Researcher: Which surface does this antibody Fv cover? Its target is a CSD domain-containing protein from Mycobacteriaceae.

Target sequence: MATTGTVRFWNPEEGWGVIDSPETPSGCWAHFTHIQADAVTAARGYRNVDDGQSVEFTWEKVPQDGYEFRVIGVWPAVDTLQ

Starting design: VH: QVQLQESGPGLVKPSETLSLTCTVSGGSVSSSFGDWGWIRQPPGKGLEWIGSIHSGGSTYYNPSLKSRVTISVDTSKNQFSLKMNSMTAADTAVYYCARETHGYLPGSKEPLGTIIDYWGQGTLVTVSS VL: QSALTQPPSVSGAPGQRVAISCTGSSANIGAGGPVHWYQQLPRTAPKLLIYGNSKRRSGVPDRFSGSQSGTSASLVITGLQPEDEADYFCQSYDSSLGALVFGTGTKVTVL

Modeller: It covers a short helix, neighbouring loops, some strand residues and the C-terminal tail, mostly with heavy-chain loops. Numbering is sequential along each chain. All structures and outcomes here are computed, and none has been measured.

Researcher: In CDR-H3, heavy-chain S108 grazes target E56 and L112 rests on target V78. Tell me if S108E/L112R compromises binding.

Modeller: Yes, predicted binding is severely compromised, and the start remains the reference. No reliable pose emerges. Charges beside an acid and a hydrophobic valine may both be unwelcome, but their effects can't be separated.

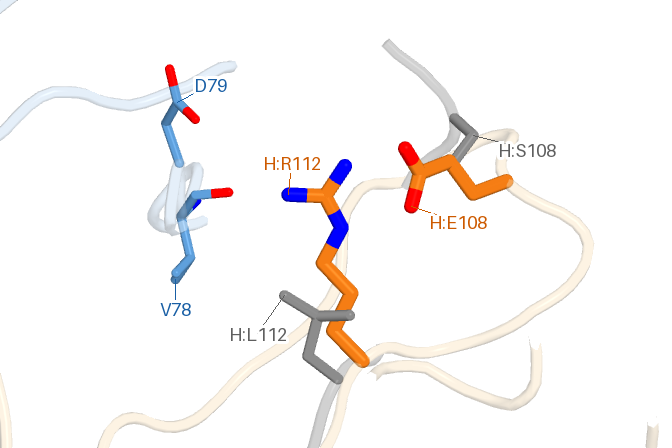
Heavy-chain S108E/L112R is laid onto the earlier pose near V78 and D79, with old side chains gray, new ones orange and target residues blue. In every panel, a dashed line is a polar contact in that particular model; the discussion ignores those that don't recur across predictions.

Researcher: Heavy-chain T101 touches target V78. Heavy-chain Y104 lies against target Q36, W75 and P76, hydrogen-bonds to the D38 backbone, and pairs backbones with P76 and V78. Estimate whether T101W/Y104P improves, impairs or maintains binding.

Modeller: It likely impairs binding greatly, so the reference stays. The candidate has no dependable placement. Proline lacks an amide hydrogen for backbone pairing, though the bulky tryptophan could also be responsible.

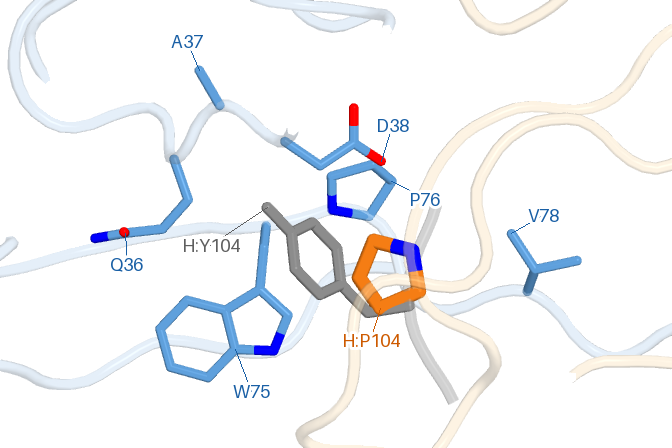
Heavy-chain Y104P is laid onto the earlier pose beside target Q36, D38, W75, P76 and V78.

Researcher: Heavy-chain Y60, in CDR-H2, packs against target R44 and Y46 and hydrogen-bonds to the R44 backbone. Suppose Y60F were present. Would this be a poorer binder?

Modeller: No, a better one by prediction, and it becomes the reference. The ring keeps its packing, while heavy-chain S52, H54 and H102 gain hydrogen bonds to target R44, N48 and Y46 respectively. Removing the hydroxyl may let these neighbours settle more favorably.

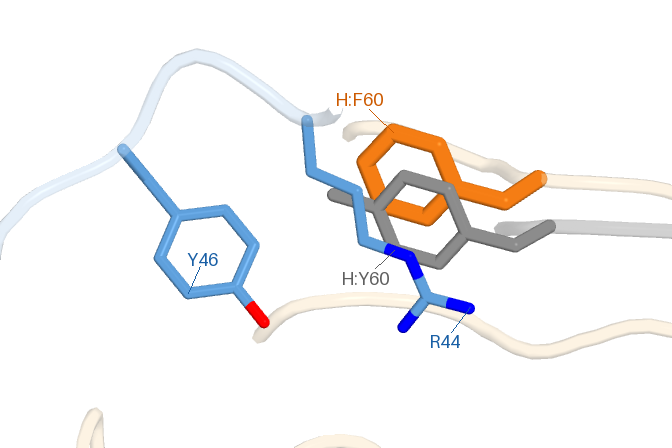
Heavy-chain Y60F is shown with target R44 and Y46.

Researcher: Heavy-chain D35, in CDR-H1, forms a salt bridge with target R44, and both packs and hydrogen-bonds with Y46. Explain what D35P does to binding.

Modeller: It impairs predicted binding and is dropped. Proline only skims R44, and the three newly gained hydrogen bonds vanish despite small gains elsewhere. The carboxylate probably organizes this patch.

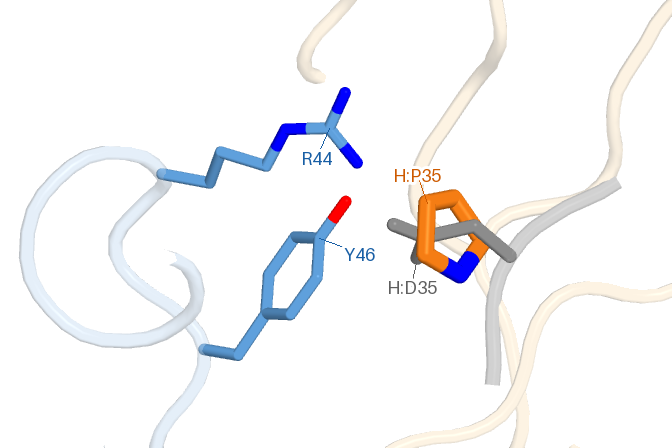
Heavy-chain D35P is shown with target R44 and Y46.

Researcher: Return to heavy-chain Y104, against target Q36, W75 and P76, and L112, on target V78. Does the Y104K/L112E variant lose affinity?

Modeller: Yes, much of its predicted affinity, so we keep the reference. No convincing complex forms. Swapping a ring and a leucine for charges probably suits this largely nonpolar patch badly, though neither is tested alone.

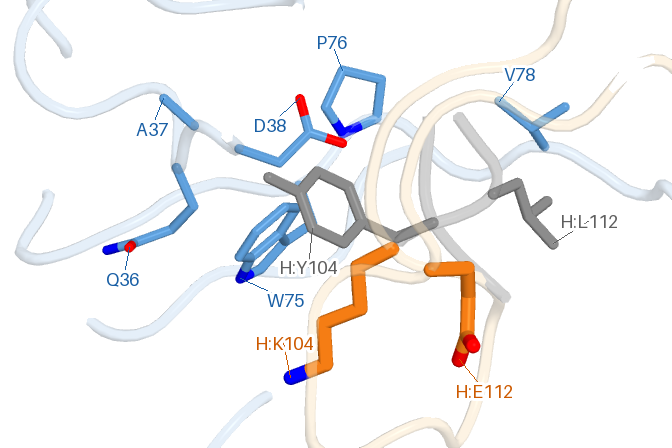
Heavy-chain Y104K/L112E is shown with target Q36, D38, W75, P76 and V78.

Researcher: Light-chain R56, in CDR-L2, just reaches target L81. Should R56Y be considered a gain-of-binding variant?

Modeller: No, it loses binding in the prediction and is set aside. Tyrosine is equally peripheral. Heavy-chain H54 and H102 lose their hydrogen bonds, but local contacts don't explain why.

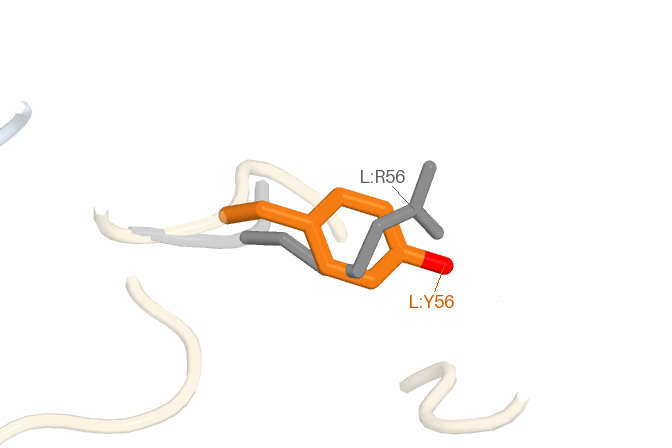
Light-chain R56Y is shown with the old binder laid onto the new pose and no target residue close enough to draw.

Researcher: The backbone of heavy-chain G107 hydrogen-bonds to target E56. Tell me if G107E compromises binding.

Modeller: Yes, modelled binding is compromised, and the reference holds. Glutamate finds no stable contact, and heavy-chain K109 stops packing on target Q36, although hydrogen bonds appear elsewhere. The loop may need glycine's flexibility, or E56 may repel the acid.

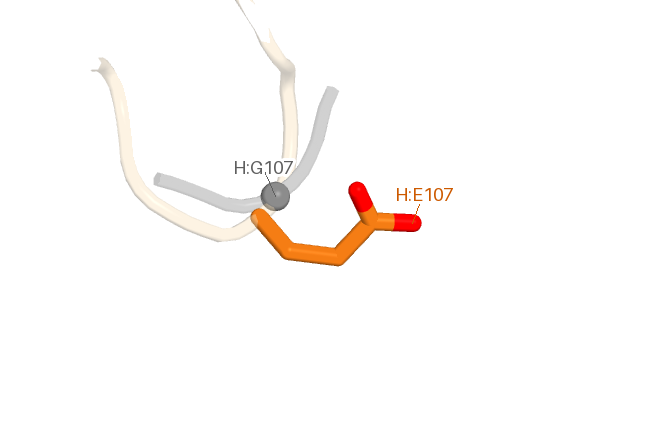
Heavy-chain G107E is shown with the old binder laid onto the new pose and no target residue within drawing range.

Researcher: Heavy-chain Y104 hydrogen-bonds to the target's D38 backbone alongside its packing and backbone pairing. Estimate how Y104F affects binding.

Modeller: It likely maintains binding, leaving the reference unchanged. Phenylalanine loses that bond but packs against target Q36, D38, W75 and P76 and keeps the pairing. Ring and backbone seem to matter more than the hydroxyl.

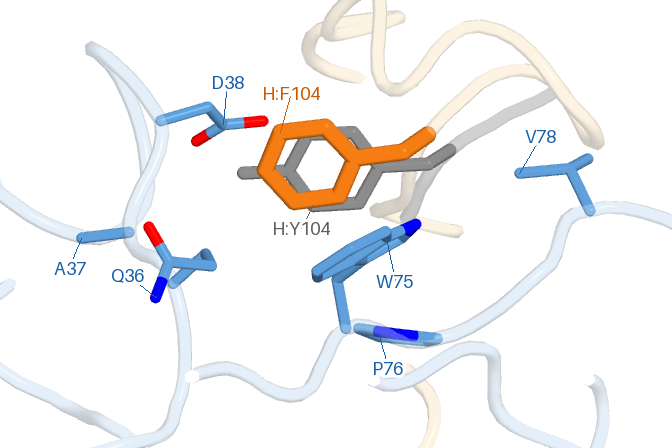
Heavy-chain Y104F is shown with target Q36, D38, W75, P76 and V78.

Researcher: Heavy-chain G103 lightly brushes target D38, P76 and V78. Suppose G103V were present. Would the binder be poorer?

Modeller: No, it is predicted to be about as good, and is not adopted. Valine reaches target L81, while heavy-chain Y104 loses its hydrogen bonds to D38 and P76. Gains and losses plausibly cancel.

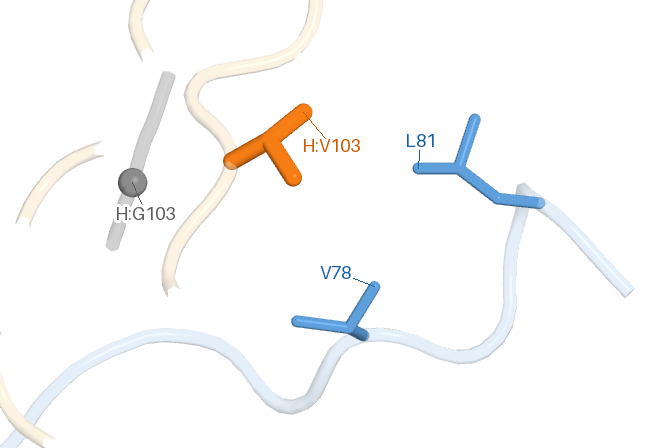
Heavy-chain G103V is shown near target V78 and L81, with the old binder laid onto the new pose.

Researcher: Explain what G103N does at that same lightly touching glycine.

Modeller: It sharply impairs predicted binding, so glycine stays. Asparagine only grazes target V78 through L81, and heavy-chain Y104 loses backbone pairing with both P76 and V78. Either side chain seems to disturb the loop, but valine compensates with packing and preserves the V78 pairing.

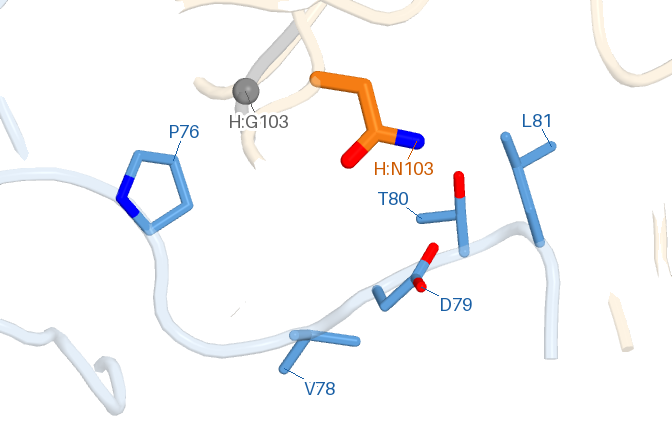
Heavy-chain G103N is shown with target P76, V78, D79, T80 and L81.

Researcher: Heavy-chain P106 sits against target V78. Does the P106V variant lose affinity?

Modeller: No, it gains predicted affinity and becomes the reference. Valine contacts target E56, A77, V78 and D79 and forms a backbone hydrogen bond with V78. The amide hydrogen that proline lacked probably extends the pairing begun by heavy-chain Y104.

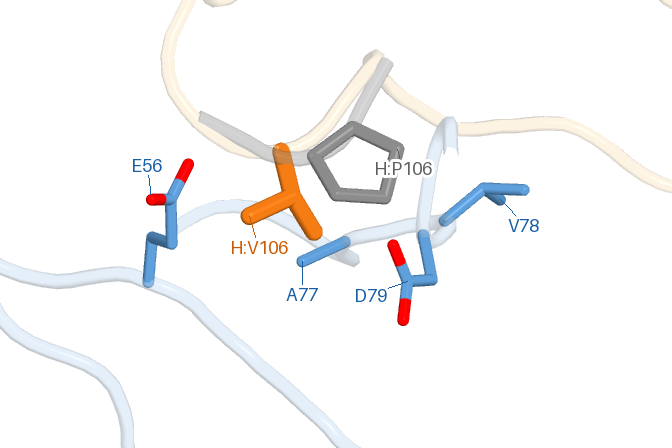
Heavy-chain P106V is shown with target E56, A77, V78 and D79.

Researcher: Heavy-chain F60 lies against target R44 and Y46. With V106 in place, should F60Y be considered a gain-of-binding variant?

Modeller: No, computed binding falls steeply, and phenylalanine stays. The hydrogen bond to the R44 backbone returns, while heavy-chain Y104 stops packing on target D38. That hardly explains so large a loss, but both comparisons favor the ring without its hydroxyl.

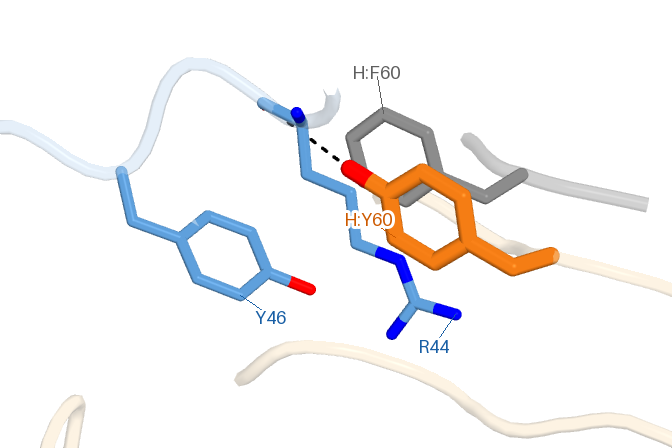
Heavy-chain F60Y is shown with target R44 and Y46.

Researcher: In CDR-H1, heavy-chain S31 hydrogen-bonds to target D50, as does the backbone of F33, which also touches target Q53. Tell me if S31K/F33Y compromises binding.

Modeller: It doesn't; it strengthens predicted binding, and both substitutions enter the reference. Both new residues pack against D50, and tyrosine keeps the earlier contacts. Lysine may complement this acidic loop, though no salt bridge appears and neither substitution can take sole credit.

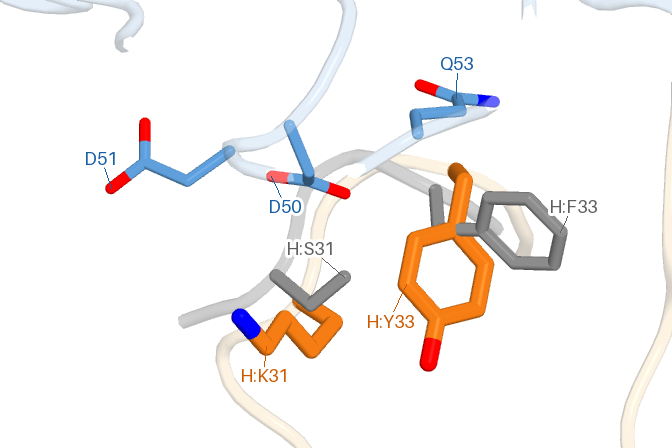
Heavy-chain S31K/F33Y is shown with target D50, D51 and Q53.

Researcher: Heavy-chain D35 still holds target R44 and Y46, while heavy-chain P111 is only in slight contact with target D38. Estimate how D35Q/P111R affects binding.

Modeller: It likely impairs binding severely and is discarded. The pose becomes uncertain. Neutral glutamine cannot make the salt bridge, which fits the D35P result, but arginine may contribute too.

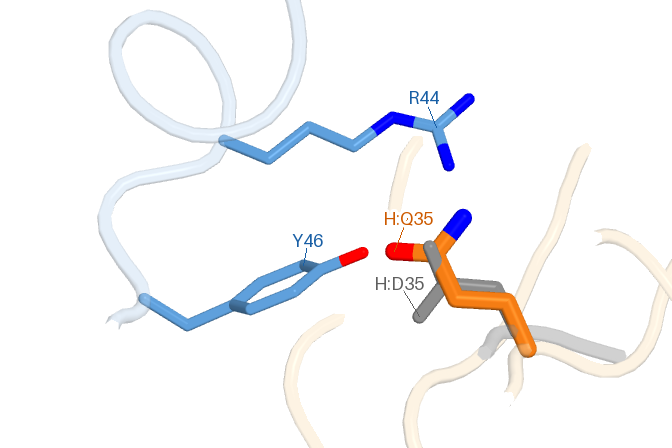
Heavy-chain D35Q is laid onto the earlier pose beside target R44 and Y46.

Researcher: Heavy-chain K109 hydrogen-bonds to target Q36 and packs along Q36 and W75. Heavy-chain T114 skims target V40. Would K109P/T114V make a poorer binder?

Modeller: Yes, a poorer one by prediction, so the reference stands. Valine packs against V40, but proline makes no lasting contact, and heavy-chain Y104 lets go of target D38. Losing lysine's long reach is a plausible cause, though it isn't isolated.

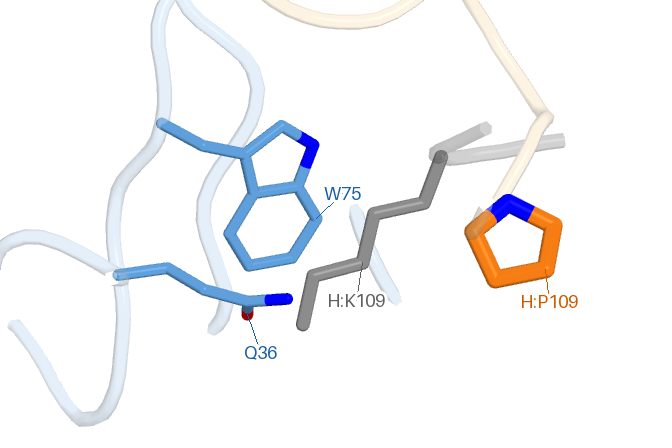
Heavy-chain K109P is shown with target Q36 and W75.

Researcher: Explain what T114M does alone, replacing that heavy-chain threonine at the edge of target V40.

Modeller: It impairs modelled binding and isn't kept. Methionine packs against V40, and contacts form with target T80 and Y46, but others with N48, D38 and A77 disappear. Added hydrophobic contact here may displace more useful interactions.

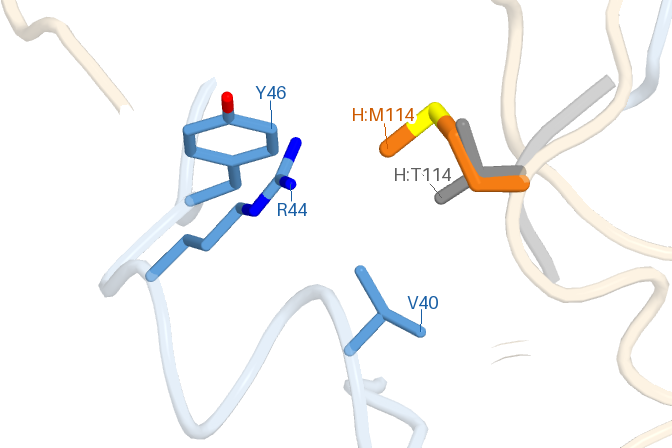
Heavy-chain T114M is shown with target V40, R44 and Y46.

Researcher: Heavy-chain S52, in CDR-H2, now only brushes target R44. Does the S52P variant lose affinity?

Modeller: Yes, predicted affinity drops, and serine stays. Proline touches R44 just as lightly, while heavy-chain Y104 loses its packing on target D38 and K109 its hydrogen bond to Q36. Backbone strain is possible, but the contacts don't establish a cause.

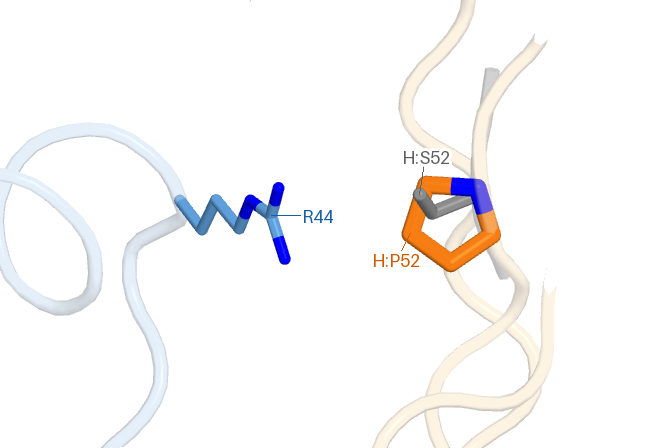
Heavy-chain S52P is shown with target R44.

Researcher: Which design is best overall?

Modeller: The one with heavy-chain S31K/F33Y/Y60F/P106V, predicted to bind far better than the start, with a confidently modelled interface.

Final design: VH: QVQLQESGPGLVKPSETLSLTCTVSGGSVSKSYGDWGWIRQPPGKGLEWIGSIHSGGSTFYNPSLKSRVTISVDTSKNQFSLKMNSMTAADTAVYYCARETHGYLVGSKEPLGTIIDYWGQGTLVTVSS VL: QSALTQPPSVSGAPGQRVAISCTGSSANIGAGGPVHWYQQLPRTAPKLLIYGNSKRRSGVPDRFSGSQSGTSASLVITGLQPEDEADYFCQSYDSSLGALVFGTGTKVTVL

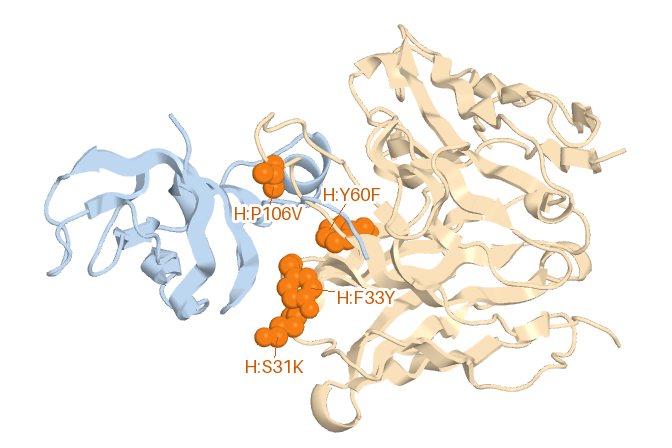
The final complex has the target pale blue, the binder pale orange and the changed side chains as orange spheres.

Researcher: What does this target want from a binder?

Modeller: The predictions favor backbone pairing with target P76 and V78, supplied by an aromatic residue at heavy-chain 104 and valine at 106. Target R44 and Y46 suit an acid at heavy-chain 35 and phenylalanine at 60. The D50 loop suits heavy-chain K31 and Y33 together. The best model also keeps heavy-chain K109 along target Q36 and W75, and L112 on V78, while light-chain Y51, R57 and S58 hold the tail around L81.

The predictions disfavor proline at heavy-chain 35 or 52, a hydroxyl at 60, asparagine at 103, glutamate at 107, methionine at 114 and tyrosine at light-chain 56. Charges at heavy-chain 104 or 112 and prolines at 104 or 109 also fare poorly, though only paired substitutions test them.